The target was a PucR family transcriptional regulator from Nocardia, possibly just one domain of it. The site was a mostly helical surface with a few adjoining loop residues, and the binder was an antibody Fv.

Target sequence: MEYTLARSGAARADLAAVLNPLDDQPQLAQTLELYLDTDFNQLATARALYVHRNTVTYRLSRIHELTGFDPASTAGAVQLAAARMARRIHSGHFTG

Starting antibody: VH: EVQLQQSGPELVKPGASVKVSCKASGYTFNNHAFYWVKQNHGESLEWIAYINPYRGIPFYNQKFQGKATVTLDKSSSTAFMHLNSLTSEDSAVYYCARRGDETDFWGQGTLVTVSA VL: QAVVTQESALTTSPGETVTLTCRSSTGAGITDYLVNWVQEKPDHLFSGLIGVTGTRNPGVPARFSGSLTGDKAVLTITGAQTEDEAIYFCALLHNNRWVFGGGTKLTVL

This is the structural model for those sequences.
């Protein structure tokens, strides 16, 4: 049972900001999105992007450099998934 | 065109410190980490550290922890490496490098000579 | 820590094809790493040569190519020229840490 718990309300705002370095890196952001959607599967991500597996591995290395979280580790992938969820909540302000 | 321009050669005495600079141009500074590499006498290369460009967080090769300190100045698009307590074993050429989209870009190197 | 092994020296002649190899000593071998190639010319002039997917750096002649074969990375120079005399390093990237090979000194006579 893997579990990472953040119980501070202020930490959720900081968590959403984790992905800010990818804002002007659209290929990295797209690669991370698909990587998370394929349950952390680099080969499936490469197939979905129509690129070589080494391209995905390289982009994950760049995501690690820029965010500080390693997508190839279980802990890092979970943190990035949580950051994506937090960011979707903040960017999904409903006006309806 | 990506360019990394390093500071000039240093001749220093044992026990002194030196600060090497690496000025970046031709790309968005925050988009790429800086890497530092030592070339020992006789050709061998060792990775020293890289520094996260967005938050300025360094990551060190354990061998160089305590010897090197790396920092950034975003306003001048410059990376720095400070080497302390120099000995003759620190005499080397030091490079900054930046990883490109699939290839690397290197500075011209900074010769540091530690001589009594 | 991985040990990265390259030939220490190779000699070739203009027009010949030469291959340089790069191996990791760890059990998983080269496939756990992103591998790129760097050329050092006289006076410590370093330039990136071949990227992690085999893409040539801008300005690198087409005679240079890189590949992964079995448990090694290979740099091939098809039709070597005298200006190719240099030291060639492979660089392995893992967890954003670089580990360099010892370099291969290529002599073109």

All structures and effects on binding here came from computation, not experiment. Residues are numbered sequentially along each chain, not by an antibody scheme. Each variant was built on and compared with the template, meaning the best design so far.

The first variant put tyrosine in place of heavy-chain His32, which grazed the target's Arg62 and Leu66, and phenylalanine in place of heavy-chain Arg55, which had no steady contact. Its predicted affinity exceeded that of the starting design, making it the template. Tyr32 rested against Arg62, and Phe55 covered the target's Val18 and Pro21. Either ring may have helped by burying more surface.

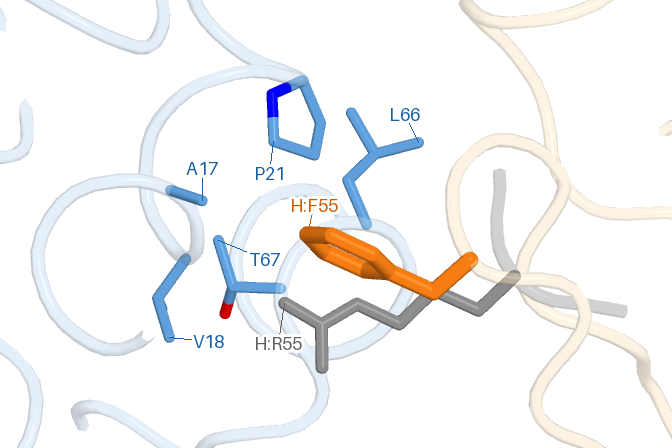
Phenylalanine (orange) in place of heavy-chain Arg55 (gray), with target residues in blue, including Val18 and Pro21. Here and below, any dashes link polar atoms that lie close in one sampled model; the discussion ignores those that don't recur across predictions.

Next came glutamine in place of heavy-chain Gly100 and asparagine in place of heavy-chain Asp101. Both old residues hydrogen-bonded to the target's Tyr58 through their backbones, and Asp101 formed a salt bridge with its Arg62. The variant looked like a far worse binder in the prediction, with no reliable placement on the target. Crowding at the glycine or loss of the charge could have been responsible.

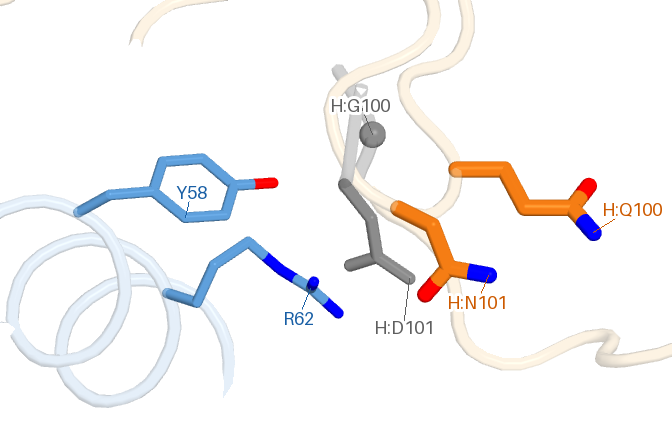
Glutamine and asparagine in place of heavy-chain Gly100 and Asp101, overlaid on the template's pose near target Tyr58 and Arg62.

Another variant had tyrosine in place of light-chain Leu34, which lay against the target's Thr57 and Tyr58, and serine in place of light-chain Leu93, which brushed its Ser61. Predicted binding trailed the template's by a wide margin. The complex was too uncertain to read contacts from, though tyrosine may have been too bulky.

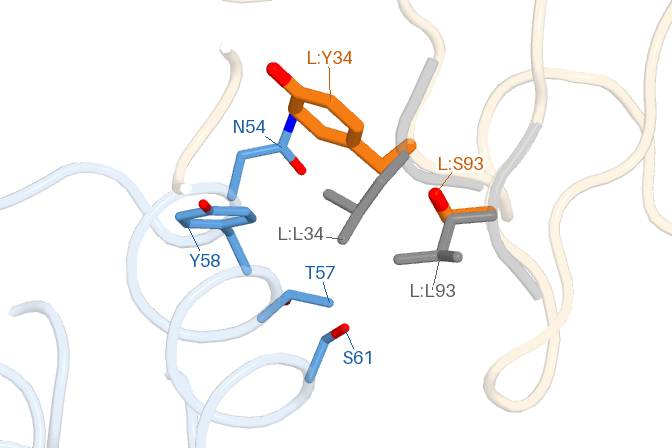
Tyrosine and serine in place of light-chain Leu34 and Leu93, overlaid on the template's pose near target Thr57, Tyr58 and Ser61.

Glutamate in place of heavy-chain Asp101, the partner of the target's Tyr58 and Arg62, was paired with arginine in place of light-chain Asn95, which had no regular contact. Against the template, computed binding was superior, and both substitutions were kept. Glu101 gave up the Arg62 salt bridge but kept the backbone bond, leaned on Tyr58 and hydrogen-bonded to the target's Thr55. Arg95 only skimmed the surface, so glutamate's longer reach was a plausible but unproven cause.

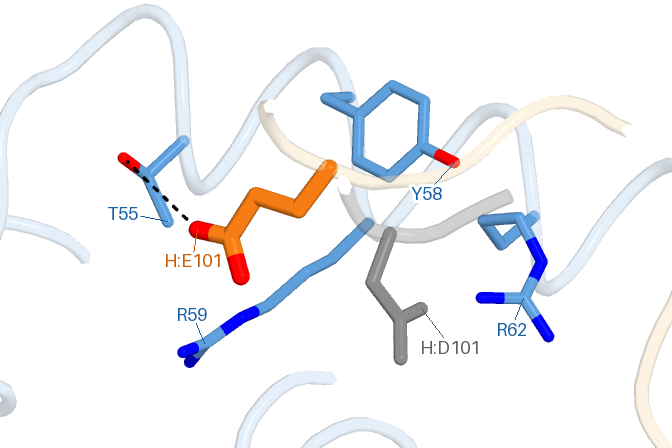
Glutamate in place of heavy-chain Asp101, with target Thr55, Tyr58, Arg59 and Arg62.

Phenylalanine then went in place of heavy-chain Tyr50, which abutted the target's Glu65, and methionine in place of light-chain Asn96, which hydrogen-bonded to its Ser61 and His64. Predicted affinity fell far below the template's. Both new residues touched Glu65, but Asn96's hydrogen bonds disappeared, as did the one from heavy-chain Tyr35 to Glu65. Greasier surroundings probably suited that carboxylate poorly.

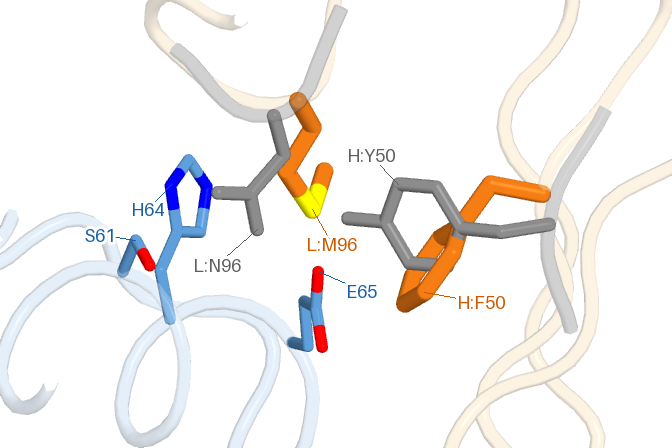
Methionine in place of light-chain Asn96 and phenylalanine in place of heavy-chain Tyr50, with target Ser61, His64 and Glu65.

The following variant carried isoleucine in place of heavy-chain Phe34, which had no lasting target contact, and valine in place of light-chain Leu34, then touching the target's Asn54, Thr57 and Tyr58. It was modelled as a better binder and became the template. Val34 kept Thr57 and Tyr58, and the backbone of light-chain Thr31 gained a hydrogen bond to the target's Arg53, although a few other contacts lapsed. The smaller valine may have let its loop settle, or Ile34 may have acted indirectly.

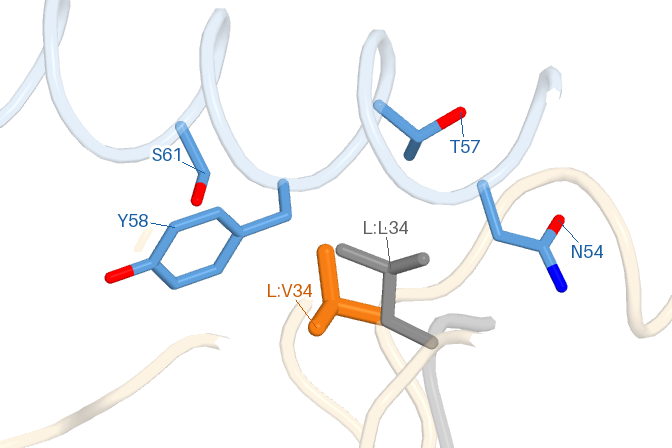
Valine in place of light-chain Leu34, with target Asn54, Thr57, Tyr58 and Ser61.

Glutamine in place of heavy-chain Tyr54, which spanned the target's Asn20 and Pro21, came with glutamate in place of light-chain Thr31, the backbone partner of its Arg53. Predicted binding trailed that of the template. Glu31 preserved the backbone bond, but Gln54 reached only Pro21, and heavy-chain Phe55 left the target's Val18. Losing the broad ring seemed the likelier cause.

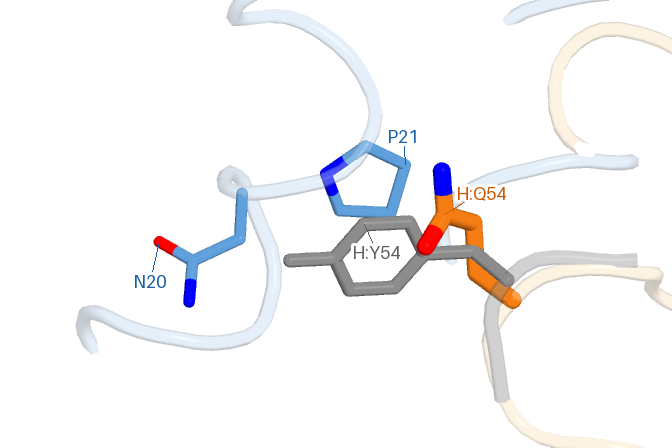
Glutamine in place of heavy-chain Tyr54, with target Asn20 and Pro21.

Leucine was then tried in place of both heavy-chain Tyr50, beside the target's Glu65, and heavy-chain Tyr54, over its Asn20 and Pro21. Computed binding proved far inferior. The leucines still met Glu65 and Pro21, but the Asn20 contact and heavy-chain Tyr35's hydrogen bond to Glu65 were gone. Hydrophobicity alone apparently could not replace these tyrosines.

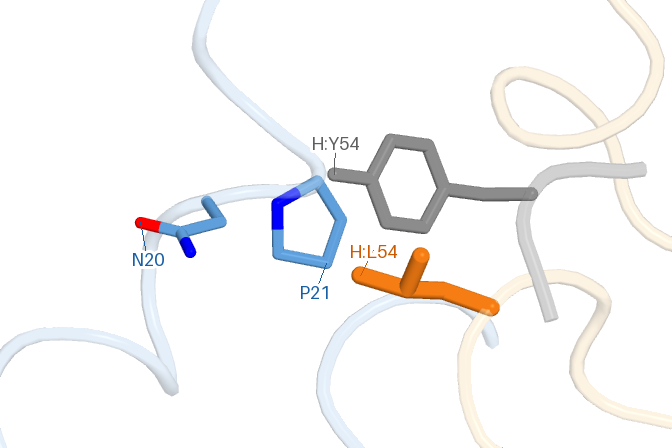
Leucine in place of heavy-chain Tyr54, with target Asn20 and Pro21.

Arginine in place of heavy-chain Tyr54, on that same patch, was combined with isoleucine in place of light-chain Leu93, at the fringe of the target's Ser61. Expected affinity was far below the template's. Arg54 hydrogen-bonded to Pro21's backbone and formed a salt bridge with the target's Asp24, while Ile93 stayed peripheral. However, contacts with the target's Asn20 and Val18 were lost, and heavy-chain Tyr50 left Glu65. An exposed ion pair may have been poor compensation.

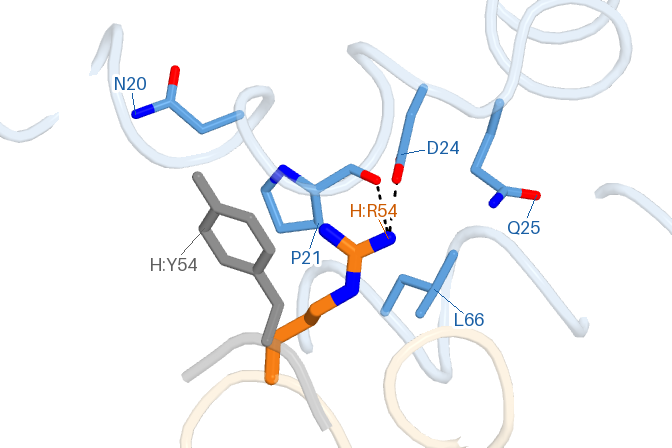
Arginine in place of heavy-chain Tyr54, with target Asn20, Pro21 and Asp24.

Another pairing put tyrosine in place of heavy-chain Ala33, which sat against the target's Glu65, and serine in place of heavy-chain Tyr54, the cover for its Asn20 and Pro21. This looked like a much weaker binder in the model, and no dependable arrangement emerged. It may have overfilled one spot while emptying another.

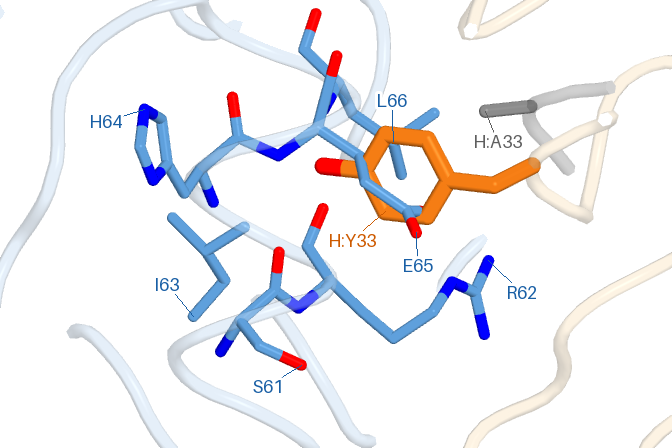
Tyrosine in place of heavy-chain Ala33, overlaid on the template's pose near target Ser61 through Leu66.

Serine went in place of both heavy-chain Phe55, which touched the target's Val18 and Pro21, and light-chain Thr31, backbone-bonded to its Arg53. Predicted binding resembled that of the template, which was retained. Ser31 kept the bond, while Ser55 made no consistent contact. Phe55's packing thus seemed dispensable, suggesting that the first variant owed more to Tyr32 or to removing Arg55.

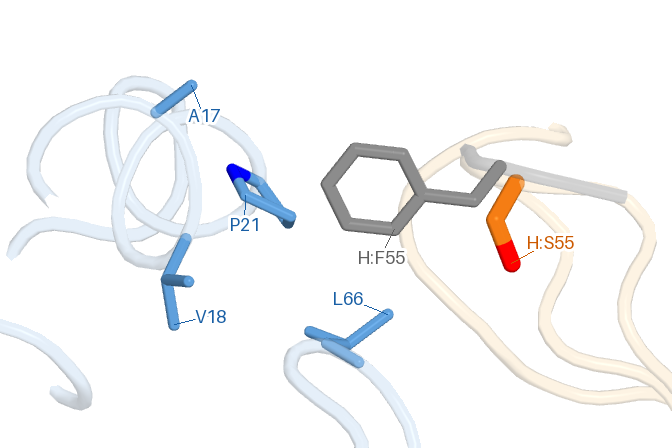
Serine in place of heavy-chain Phe55, with target Val18 and Pro21.

Proline in place of heavy-chain Tyr32, which lay along the target's Arg62, accompanied leucine in place of light-chain Val52, which touched its Tyr58 and backbone-bonded to its Asn54. Computed binding was far inferior, and the antibody's position was uncertain. Proline could have distorted its loop, or leucine could have crowded Tyr58.

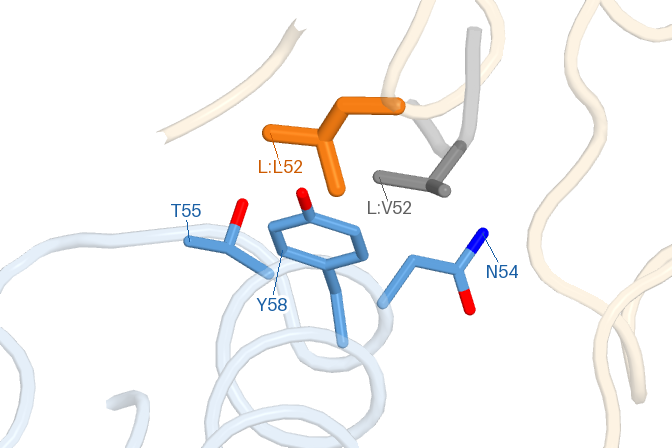
Leucine in place of light-chain Val52, with target Asn54, Thr55 and Tyr58.

Valine in place of heavy-chain Tyr54, over the target's Asn20 and Pro21, was tested with phenylalanine in place of light-chain Asn96, which touched its His64 and hydrogen-bonded to its Ser61 backbone. Predicted affinity trailed the template's badly. Val54 reached only Pro21, Phe96 met His64 and Glu65 without hydrogen bonding, and heavy-chain Glu101 traded its bonds to the target's Thr55 and Tyr58 for a salt bridge with Arg59. Either substitution could have unsettled the fit.

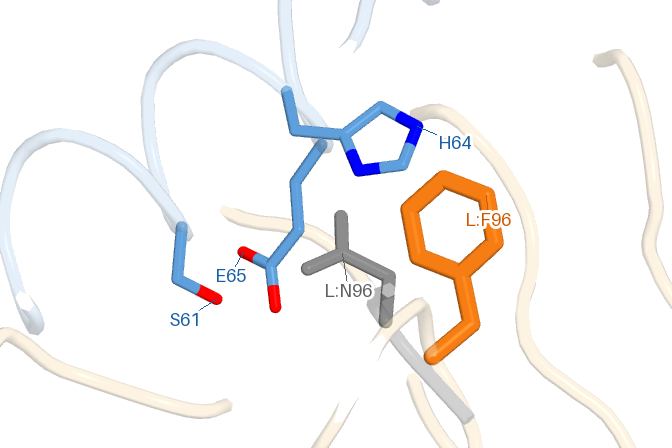
Phenylalanine in place of light-chain Asn96, with target Ser61, His64 and Glu65.

Then came aspartate in place of heavy-chain Tyr35, hydrogen-bonded to the target's Glu65, and tyrosine in place of heavy-chain Gly100, just within reach of its Tyr58. The variant was predicted to be a far worse binder and could not be placed with confidence. Aspartate might have repelled Glu65, and glycine's position may have had no room for a ring.

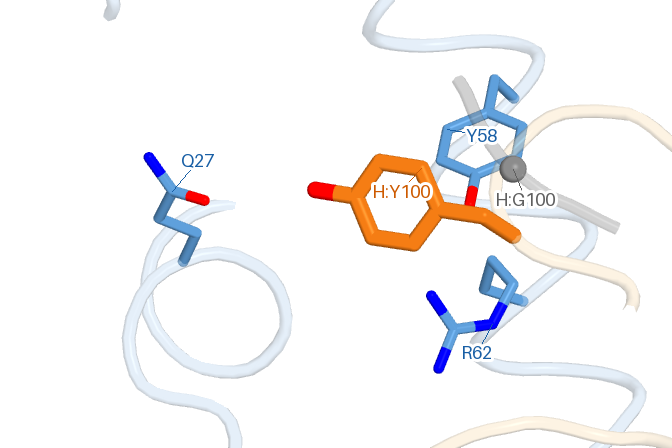
Tyrosine in place of heavy-chain Gly100, overlaid on the template's pose near target Gln27, Tyr58 and Arg62.

Valine in place of heavy-chain Tyr50, next to the target's Glu65, was joined by serine in place of heavy-chain Phe55, on its Val18 and Pro21. Modelled binding fell short of the template's. Neither new residue held a contact, and light-chain Asn96 lost its bond to the target's Ser61 backbone. Since Ser55 had been tolerated earlier, losing Tyr50 was the likelier cause.

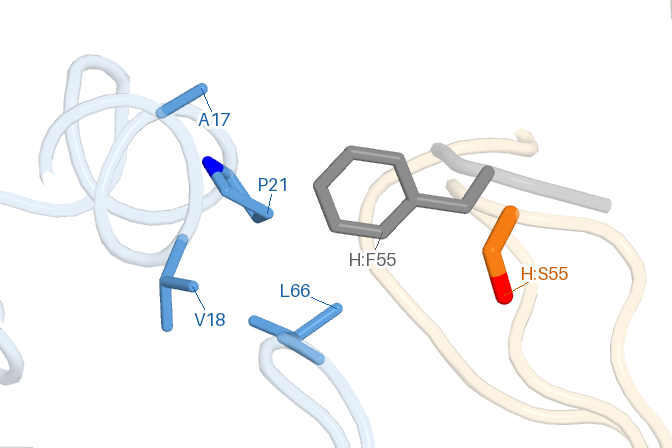
Serine in place of heavy-chain Phe55, with target Ala17, Val18, Pro21 and Leu66.

The best design overall was therefore the sixth variant, carrying heavy-chain Tyr32, Ile34, Phe55 and Glu101 and light-chain Val34 and Arg95. Its interface was confidently modelled, and its predicted binding far surpassed that of the start.

Final antibody: VH: EVQLQQSGPELVKPGASVKVSCKASGYTFNNYAIYWVKQNHGESLEWIAYINPYFGIPFYNQKFQGKATVTLDKSSSTAFMHLNSLTSEDSAVYYCARRGEETDFWGQGTLVTVSA VL: QAVVTQESALTTSPGETVTLTCRSSTGAGITDYVVNWVQEKPDHLFSGLIGVTGTRNPGVPARFSGSLTGDKAVLTITGAQTEDEAIYFCALLHRNRWVFGGGTKLTVL

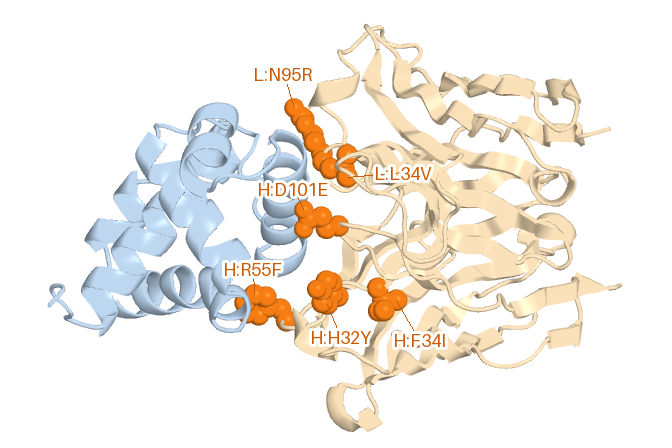
The final complex, with the target pale blue, the binder pale orange and side chains that differ from the start as orange spheres.

Substitutions always came in pairs, so single-position preferences remained inferences. Around the target's Glu65, the predictions favored a salt bridge from heavy-chain Arg99, tyrosines at heavy-chain 35 and 50, a small heavy-chain Ala33 and a polar light-chain Asn96 nearby. Around the target's Tyr58, they favored compact residues (heavy-chain Gly100, light-chain Val34 and Val52), with heavy-chain Glu101 reaching to Thr55. Heavy-chain Tyr54 suited the target's Asn20 and Pro21, and heavy-chain Tyr32 its Arg62, while heavy-chain 55 and light-chain 31 tolerated serine. The predictions argued against adding bulk beside Tyr58, placing acidic or purely greasy residues beside Glu65, and giving up the ring of heavy-chain Tyr54, even for a new salt bridge.